Researcher: The starting design is an antibody Fv against a KTSC domain-containing protein.

Target: MTATAPVIGMDEVHSSQIHSYGWDSATETLAIRFKDRATGAPTSLYHYSNFTESNFKALKEAESVGSHFYRHIKPFKERFPYACIEKMPAPVESE

Starting design: VH: QVQLVQSGAEVKKPGASVKVSCKASGYTFTDYYIHWVRQAPGQGLEWMGYIYPYAGSTKYNEKFRGKATMTSDTSASTAYMELSSLRSDDTAVYYCARNPDPDLSLDYWGQGTTVTVSS VL: DIVMTQSPSTLSASVGDRVTITCKASQDIWYSLAWYQQKPGKAPKLLISEAASLQSGVPSRFSGSGSGTEFTLTISSLQPDDFATYFCQQDLDDPYTFGQGTKLEIK

A model of the two together, with the target as the first chain:
Amino acid sequence: MTATAPVIGMDEVHSSQIHSYGWDSATETLAIRFKDRATGAPTSLYHYSNFTESNFKALKEAESVGSHFYRHIKPFKERFPYACIEKMPAPVESE
Amino acid sequence: QVQLVQSGAEVKKPGASVKVSCKASGYTFTDYYIHWVRQAPGQGLEWMGYIYPYAGSTKYNEKFRGKATMTSDTSASTAYMELSSLRSDDTAVYYCARNPDPDLSLDYWGQGTTVTVSS
Amino acid sequence: DIVMTQSPSTLSASVGDRVTITCKASQDIWYSLAWYQQKPGKAPKLLISEAASLQSGVPSRFSGSGSGTEFTLTISSLQPDDFATYFCQQDLDDPYTFGQGTKLEIK
């Protein structure tokens, strides 16, 4: 966990709990953007450490990214230490 | 110190409404969901719904659709639940509780507000 | 709705006993289960999240286990402060239902 966490590219997924995910191979960091379950709008961004290429391959190839995350990653907090990077997406200027 | 402090007990007649407040302190109010949970006398816990103060979004247990209305006032760090068309079987203790995103477990609870509906 | 069924409904035990309370879900909830303790006249208190993650400040004699549809809360050596009602709650899908409760009484 650092003050200047990596910026990680995100891919949207179809999930009731997860908006998008991404992975940074250099830091072995999984990024998960959660969503407001009522509206689907993106909410908090978390980084999970110690996330190897093998771990990411299993997640990416899963039938459901959301199910895989909640079954195999999120419960194992000592294996995958985590930090909240943003409580909400950065404010966006009105378009 | 995280605290959720609820409004005081209410005695109401059937047909009336009641609005229960839940004032949060010791944390950033908009960062956490506020859930409402009821407990009828001698009974277990029943999830009623939540509000996410950041967006004002709500999700209700369908059992309470039309009965409960959940709102918040972010400037006052306060969540509200209004119960309408009260009946005697609405007599219960009503709790507010927060969950940290992304976990939906309820880590801090208000002290509860007793609502008694009697004719 | 996901139905959460606890057993036993009432459990009598003595100080020093090891007790186990079970919670069964009507469908697979993975690890999405929390345990709460409630004393008379008080709000519930979170003990365990995500089936097995002990909350800060909760004594280590409390532990949780299980996944899928069957979960247990274990108290390794009962203390006088542990006599209370215990609830499980699933937090996978709304409505986020509770079990009916297990009352742990002094024998």

How does it sit?

Modeller: Every structure and binding effect here is predicted from modelled interfaces, not measured. Numbering is sequential along each chain; binder residues are marked VH or VL, and the rest are the target's.

In CDR-H3, VH Pro102 rests against Phe34, Tyr46 and Lys74. CDR-H2 meets Met88 and the loop from Asp36 to Ala38, while VL Trp30 lies on the helical residues Ser67, Tyr70 and Arg71. Salt bridges join VH Asp103 to Lys74, VL Glu50 to Lys74 and Lys77, and VL Asp28 to Arg71. This design is the reference until a variant beats it, and each trial builds on the current reference.

Researcher: Take VH Tyr33Asp/VL Ser53Gly. What happens to binding?

Modeller: Predicted binding decreases sharply. VH Tyr33 skirts Lys35, Asp36, Arg37 and Thr43, and VL Ser53 grazes Lys77. The variant has no reliable pose, so its contacts are unknown, but replacing a ring with a carboxylate beside Asp36 may cause repulsion.

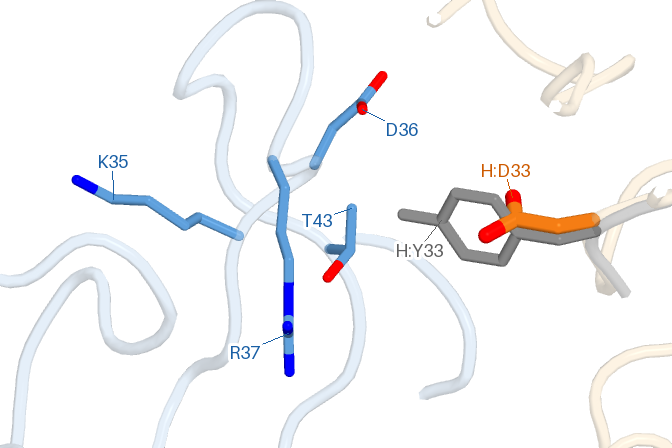
VH Tyr33Asp overlaid on the reference pose near Lys35, Asp36, Arg37 and Thr43, with the old side chain gray, the new one orange and target residues blue. Throughout, dashed lines are the polar contacts of just the one model drawn; the discussion ignores those that don't recur across predictions.

Researcher: Could VH Asp101Trp/VL Trp30Asp cost the binder some of its grip?

Modeller: Yes, the modelled grip loosens greatly, and no clear pose emerges. VH Asp101 hydrogen-bonds to Ser44 and has a backbone hydrogen bond with Tyr46, where tryptophan may crowd the strand. Aspartate, in turn, probably cannot cover the helix as VL Trp30 does.

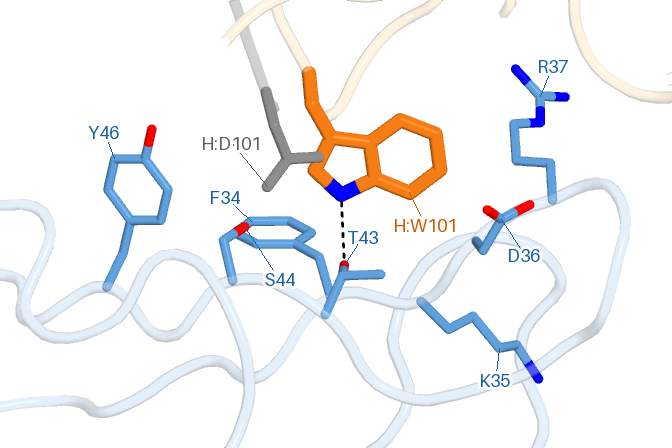
VH Asp101Trp, with target residues including Phe34, Ser44 and Tyr46.

Researcher: Would VH Tyr50Asp/VH Lys59Thr/VL Glu50Val likely compromise the hold?

Modeller: Yes, severely in the prediction. In the reference, VH Tyr50 leans on Ala38, and VH Lys59 on Arg37 and Ala38. The variant cannot be placed with confidence, but both replacements are shorter, and valine cannot make the salt bridges of VL Glu50.

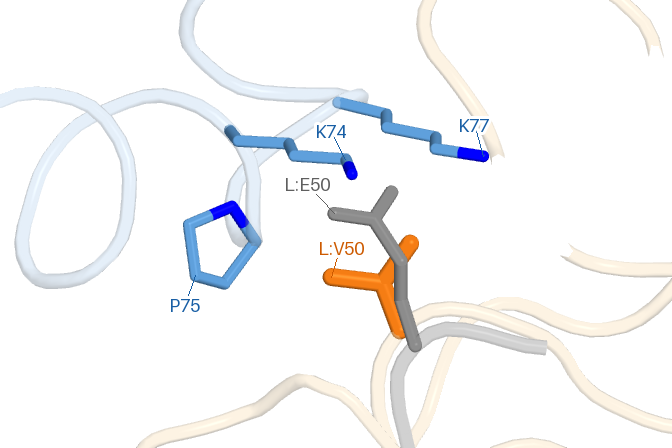
VL Glu50Val beside Lys74, Pro75 and Lys77.

Researcher: For VH Ser57Val/VH Thr58Phe, which way does binding move?

Modeller: Steeply downward, as computed. VH Ser57 hydrogen-bonds to Asp36, and VH Thr58 just brushes Ala38. The new arrangement is uncertain, though valine lacks the bonding hydroxyl and the added bulk may fit this loop poorly.

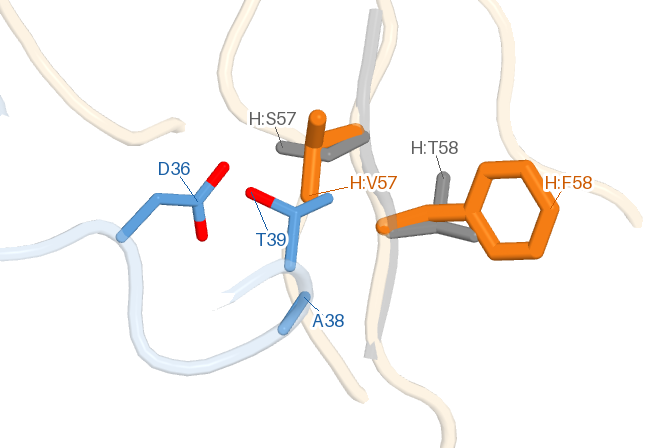
VH Ser57Val/VH Thr58Phe overlaid on the reference pose near Asp36, Ala38 and Thr39.

Researcher: Would VH Tyr54Trp/VH Pro100Glu/VH Pro102Ile disrupt binding?

Modeller: No, it enhances predicted binding and becomes the reference. VH Trp54 keeps the Met88 contact. VH Glu100 forms a salt bridge with Lys87, where proline has no steady partner. VH Ile102 retains Phe34 and Tyr46, reaches Tyr82, and trades packing against Lys74 for a backbone hydrogen bond.

Elsewhere, VH Tyr33 gains a hydrogen bond to Asp36, VH Asp101 pairs with Lys87 but loses its backbone bond with Tyr46, and VL Tyr31 leaves Arg71. Charge pairing and a better-filled aromatic patch plausibly help, though no mutation is isolated.

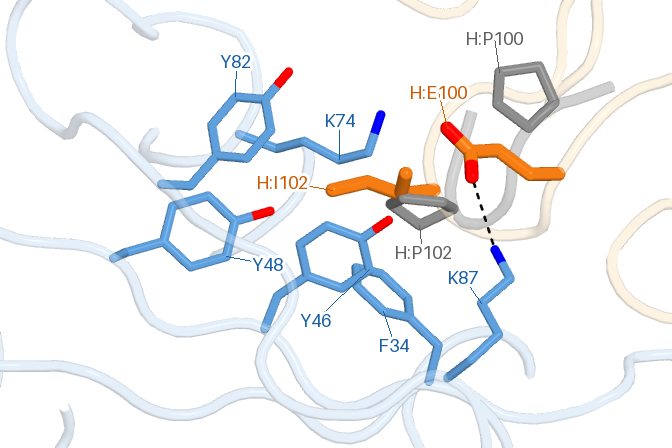
VH Pro102Ile/VH Pro100Glu, with target residues including Phe34, Tyr46, Tyr82 and Lys87.

Researcher: Suppose VL Asp28Gln/VL Asp91Glu is introduced. What happens to binding?

Modeller: It is expected to weaken greatly, with no dependable pose. Glutamine removes the charge that pairs VL Asp28 with Arg71, which may be the cost. VL Asp91 only skims Arg37, so its contacts say little about lengthening it.

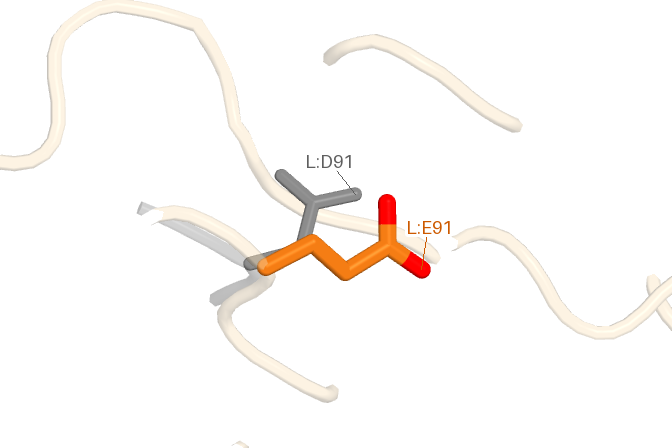
VL Asp91Glu, with no target residue close enough to be drawn.

Researcher: What happens with VH Tyr50Asn/VH Ile102Leu/VL Glu50Ser?

Modeller: Computed binding decreases drastically, and the placement is unresolved. In the reference, VH Tyr50 rests on Ala38 and bonds to its backbone, VH Ile102 occupies the aromatic patch, and VL Glu50 touches Pro75 while bridging Lys74 and Lys77. Losing the ring and the charge seems more disruptive than exchanging isoleucine for its isomer.

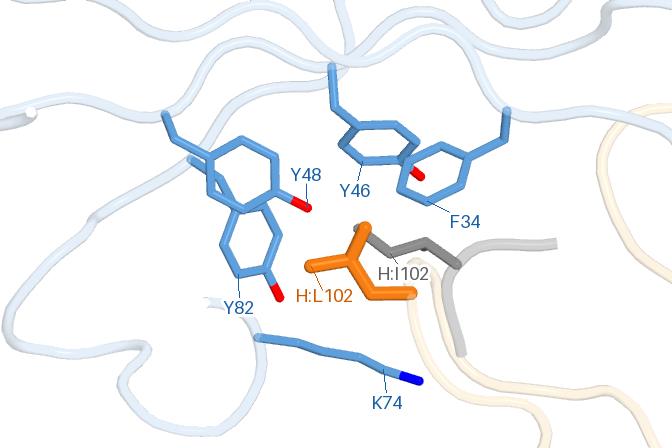
VH Ile102Leu among Phe34, Tyr46, Tyr48, Lys74 and Tyr82.

Researcher: Could VH Trp54Ala/VL Asp28Asn/VL Trp30Val cost some grip?

Modeller: Yes, the predicted grip is far looser. Small side chains replace the rings covering Met88 and the helix, and the acid facing Arg71 becomes neutral. With no trustworthy pose, I can only infer that lost surface and charge matter.

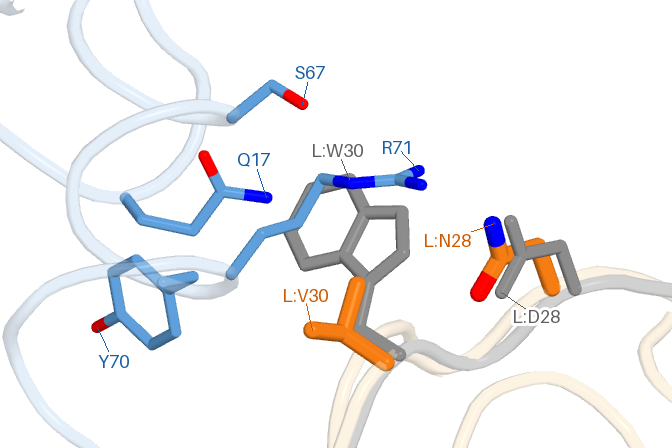
VL Trp30Val/VL Asp28Asn overlaid on the reference pose near Gln17, Ser67, Tyr70 and Arg71.

Researcher: Would VH Asp31Trp/VH Ser57Tyr compromise the hold?

Modeller: Yes, the modelled hold is much weaker, and the new contacts cannot be assigned. VH Asp31 lies against Lys87, and VH Ser57 bonds to Asp36. Tyrosine also has a hydroxyl, but probably carries it too far out to stand in for serine.

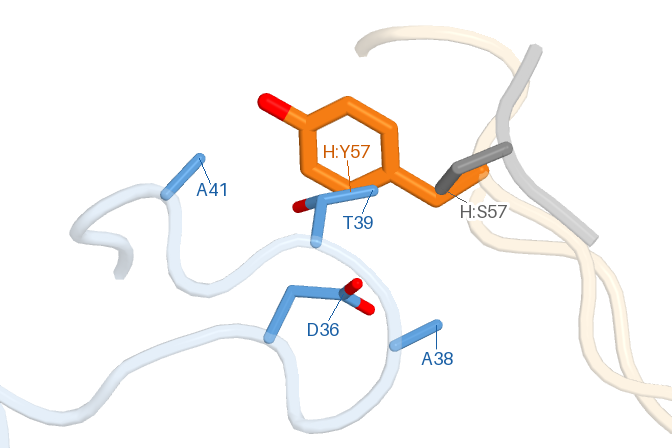
VH Ser57Tyr near Asp36, Ala38, Thr39 and Ala41.

Researcher: For VH Tyr50Phe/VL Ser53Trp, what is the direction of any change?

Modeller: Upward: predicted binding improves, making this the reference. VH Phe50 gives up the hydrogen bond to the Ala38 backbone but nestles against both Arg37 and Ala38. VL Trp53 lies along Lys77, replacing serine's hydrogen bond to it. VH Tyr33 also settles against Arg37 and bonds to its backbone, and VL Tyr31 regains Arg71. The long stems of lysine and arginine offer rings a packing surface, which may explain the gain, though either mutation could dominate.

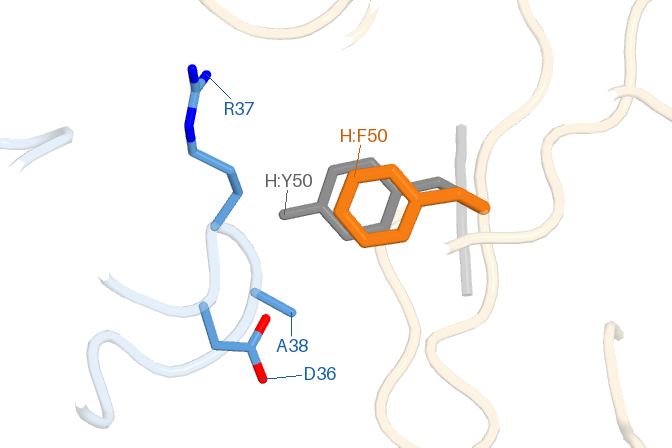
VH Tyr50Phe beside Asp36, Arg37 and Ala38.

Researcher: Suppose the binder carries VH Tyr33Val/VH Trp54Val/VH Leu104Val. How does it fare?

Modeller: Binding is predicted to weaken severely, leaving no convincing pose. Valine cannot reproduce the side-chain hydrogen bonding of VH Tyr33 at Asp36 and Arg37. It may also be too short to reach Met88 like VH Trp54, or Arg37 like VH Leu104.

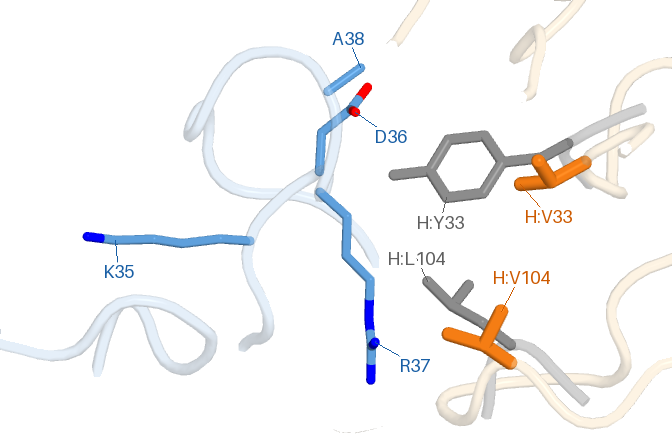
VH Tyr33Val/VH Leu104Val near Lys35, Asp36, Arg37 and Ala38.

Researcher: Take VH Ser57Lys/VH Ile102Leu. What happens to binding?

Modeller: It decreases steeply in the prediction, and the geometry is unclear. VH Ile102 contacts Phe34, Tyr46 and Lys74 in this reference, and leucine branches differently. Lysine might seem a good partner for Asp36, but may be too long for the spot where VH Ser57 bonds to it.

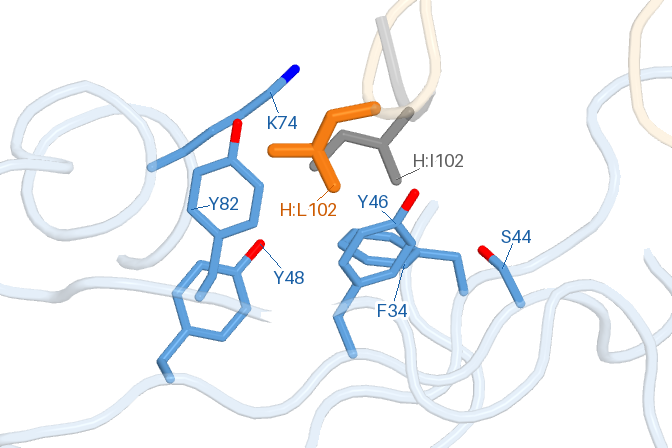
VH Ile102Leu, with target residues including Phe34, Tyr46 and Lys74.

Researcher: Could VH Lys59Gln/VL Tyr31Met cost the binder grip?

Modeller: Yes, a great deal of its computed grip. VH Lys59 touches Ala38, and VL Tyr31 spans Arg71 and Pro75. Flexible methionine may substitute poorly for a flat ring, but without a credible pose the cause stays open.

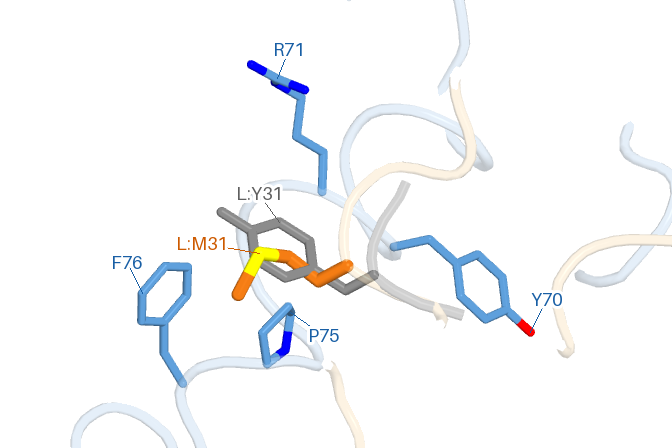
VL Tyr31Met near Tyr70, Arg71, Pro75 and Phe76.

Researcher: Would VH Asp31Trp/VH Ile102Leu likely compromise the hold?

Modeller: Unlikely; the predicted hold is about the same, and the reference stands. VH Trp31 rests on Lys87 as aspartate does. VH Leu102 keeps Phe34 and Tyr46, touching Tyr82 in place of Lys74. Since these mutations are tolerated together, suspicion for the earlier losses shifts to their companions, notably VH Ser57Tyr and VH Ser57Lys.

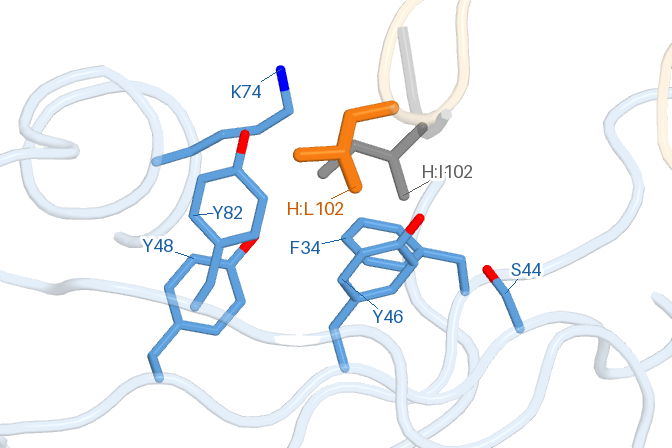
VH Ile102Leu, with target residues including Phe34, Tyr46 and Tyr82.

Researcher: For VH Asp103Gln/VL Asp28Tyr, which way does binding go?

Modeller: Downward: modelled binding deteriorates greatly. VH Gln103 still touches Lys74 but loses the salt bridge, and VL Tyr28 has no lasting contact to replace the bridge to Arg71. VL Tyr31 slips off Arg71 and VL Glu50 off Pro75, although VL Asp91 gains a backbone hydrogen bond with Arg37. Neutral side chains appear to be poor substitutes for one or both acids.

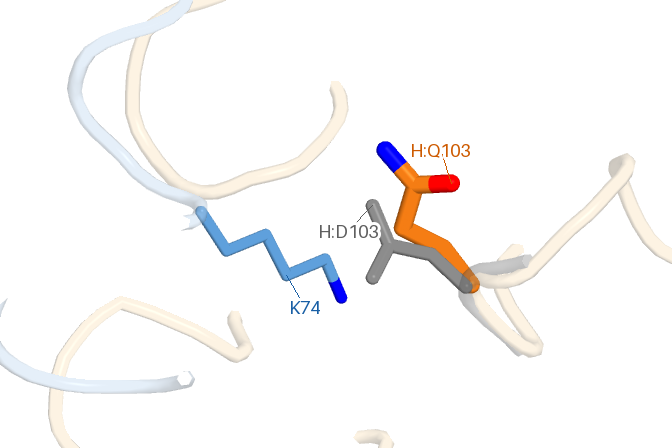
VH Asp103Gln beside Lys74.

Researcher: Would VH Trp54Tyr/VL Ser32Val disrupt binding?

Modeller: No, it enhances computed binding, and this becomes the reference. VH position 54 returns to its starting tyrosine and stays against Met88. VL Val32, like serine, only grazes Tyr70. The contacts do not explain the improvement.

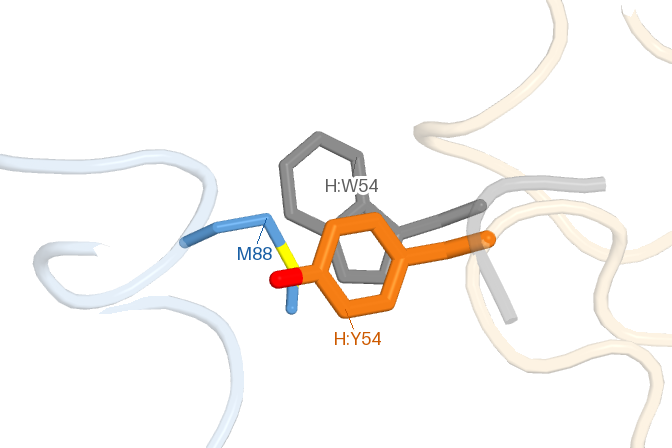
VH Trp54Tyr beside Met88.

Researcher: Suppose VH Ser57Ala/VL Glu50Asp is introduced. What follows?

Modeller: Binding is expected to be far weaker. VH Ala57 loses the hydrogen bond to Asp36 and merely brushes Ala38 and Thr39. VL Asp50 keeps the salt bridges to Lys74 and Lys77 but lacks glutamate's packing against Lys74. The missing hydroxyl, the shorter reach or both could be responsible.

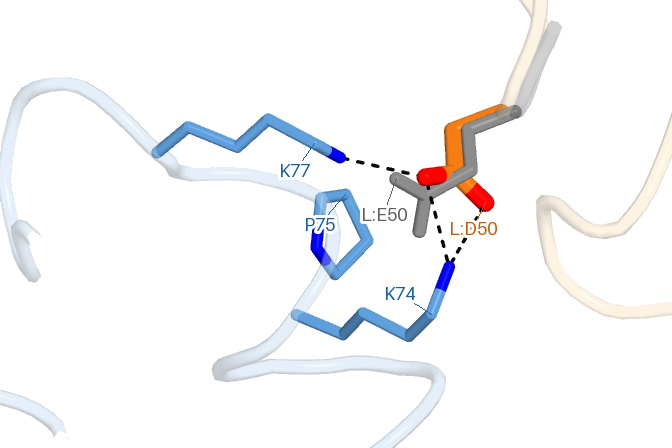
VL Glu50Asp beside Lys74, Pro75 and Lys77.

Researcher: What happens to binding with VH Tyr32Asn/VL Tyr96Ala?

Modeller: Predicted binding decreases sharply. In the reference, VH Tyr32 lightly touches Lys87 and VL Tyr96 skims Arg37; neither replacement holds a steady contact. Arg37 gains salt bridges to VL Asp91 and VL Asp94, but loses its packing with VH Leu104 and the bond from VH Lys59 to its backbone. The rings may support the surrounding binder loops, and the new salt bridges apparently do not compensate.

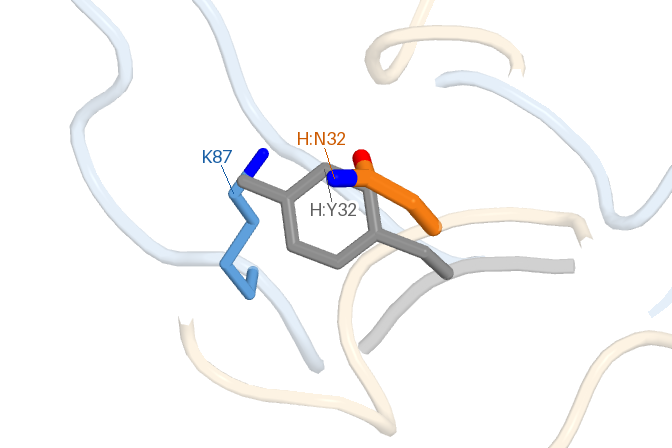
VH Tyr32Asn near Lys87.

Researcher: Which design ranks best overall?

Modeller: The one carrying VH Tyr50Phe/VH Pro100Glu/VH Pro102Ile/VL Ser32Val/VL Ser53Trp. Its predicted binding is far better than the starting design's, and its interface is modelled with moderate confidence.

Final design: VH: QVQLVQSGAEVKKPGASVKVSCKASGYTFTDYYIHWVRQAPGQGLEWMGFIYPYAGSTKYNEKFRGKATMTSDTSASTAYMELSSLRSDDTAVYYCARNEDIDLSLDYWGQGTTVTVSS VL: DIVMTQSPSTLSASVGDRVTITCKASQDIWYVLAWYQQKPGKAPKLLISEAAWLQSGVPSRFSGSGSGTEFTLTISSLQPDDFATYFCQQDLDDPYTFGQGTKLEIK

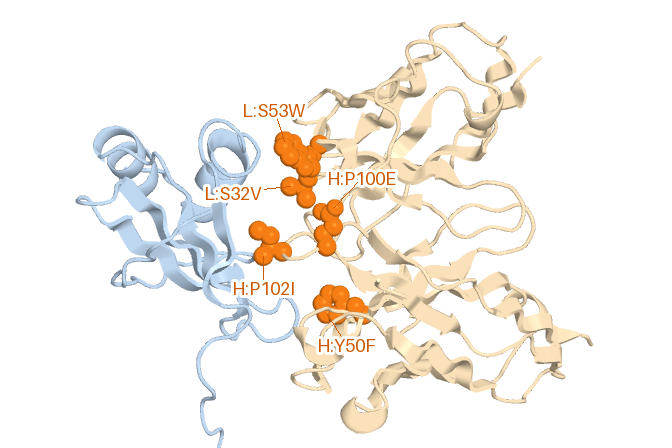
The whole final complex, with the target pale blue, the binder pale orange and side chains that differ from the start as orange spheres.

Researcher: What does this target want from a binder?

Modeller: The mutations come in groups, so preferences at single positions are inferences. The predictions favor acids facing the target's basic residues: VH Asp103 at Lys74, VL Glu50 at Lys74 and Lys77, VL Asp28 at Arg71, and VH Asp101 at Lys87. VH Glu100 is carried forward, although its salt bridge is not among the final contacts.

They also favor a branched hydrophobic residue at VH 102 against Phe34 and Tyr46, and aromatic rings around it: VL Trp30 and VL Tyr31 along the helix, VL Trp53 on Lys77, and VH Tyr54 on Met88. The loop from Asp36 to Ala38 suits hydrogen bonds from VH Tyr33 and the small VH Ser57, with packing from VH Phe50, VH Lys59 and VH Leu104.

The predictions argue against neutralizing the bridging acids, replacing VH Ser57, or trading aromatic rings for small side chains, even where those rings hardly touch the target.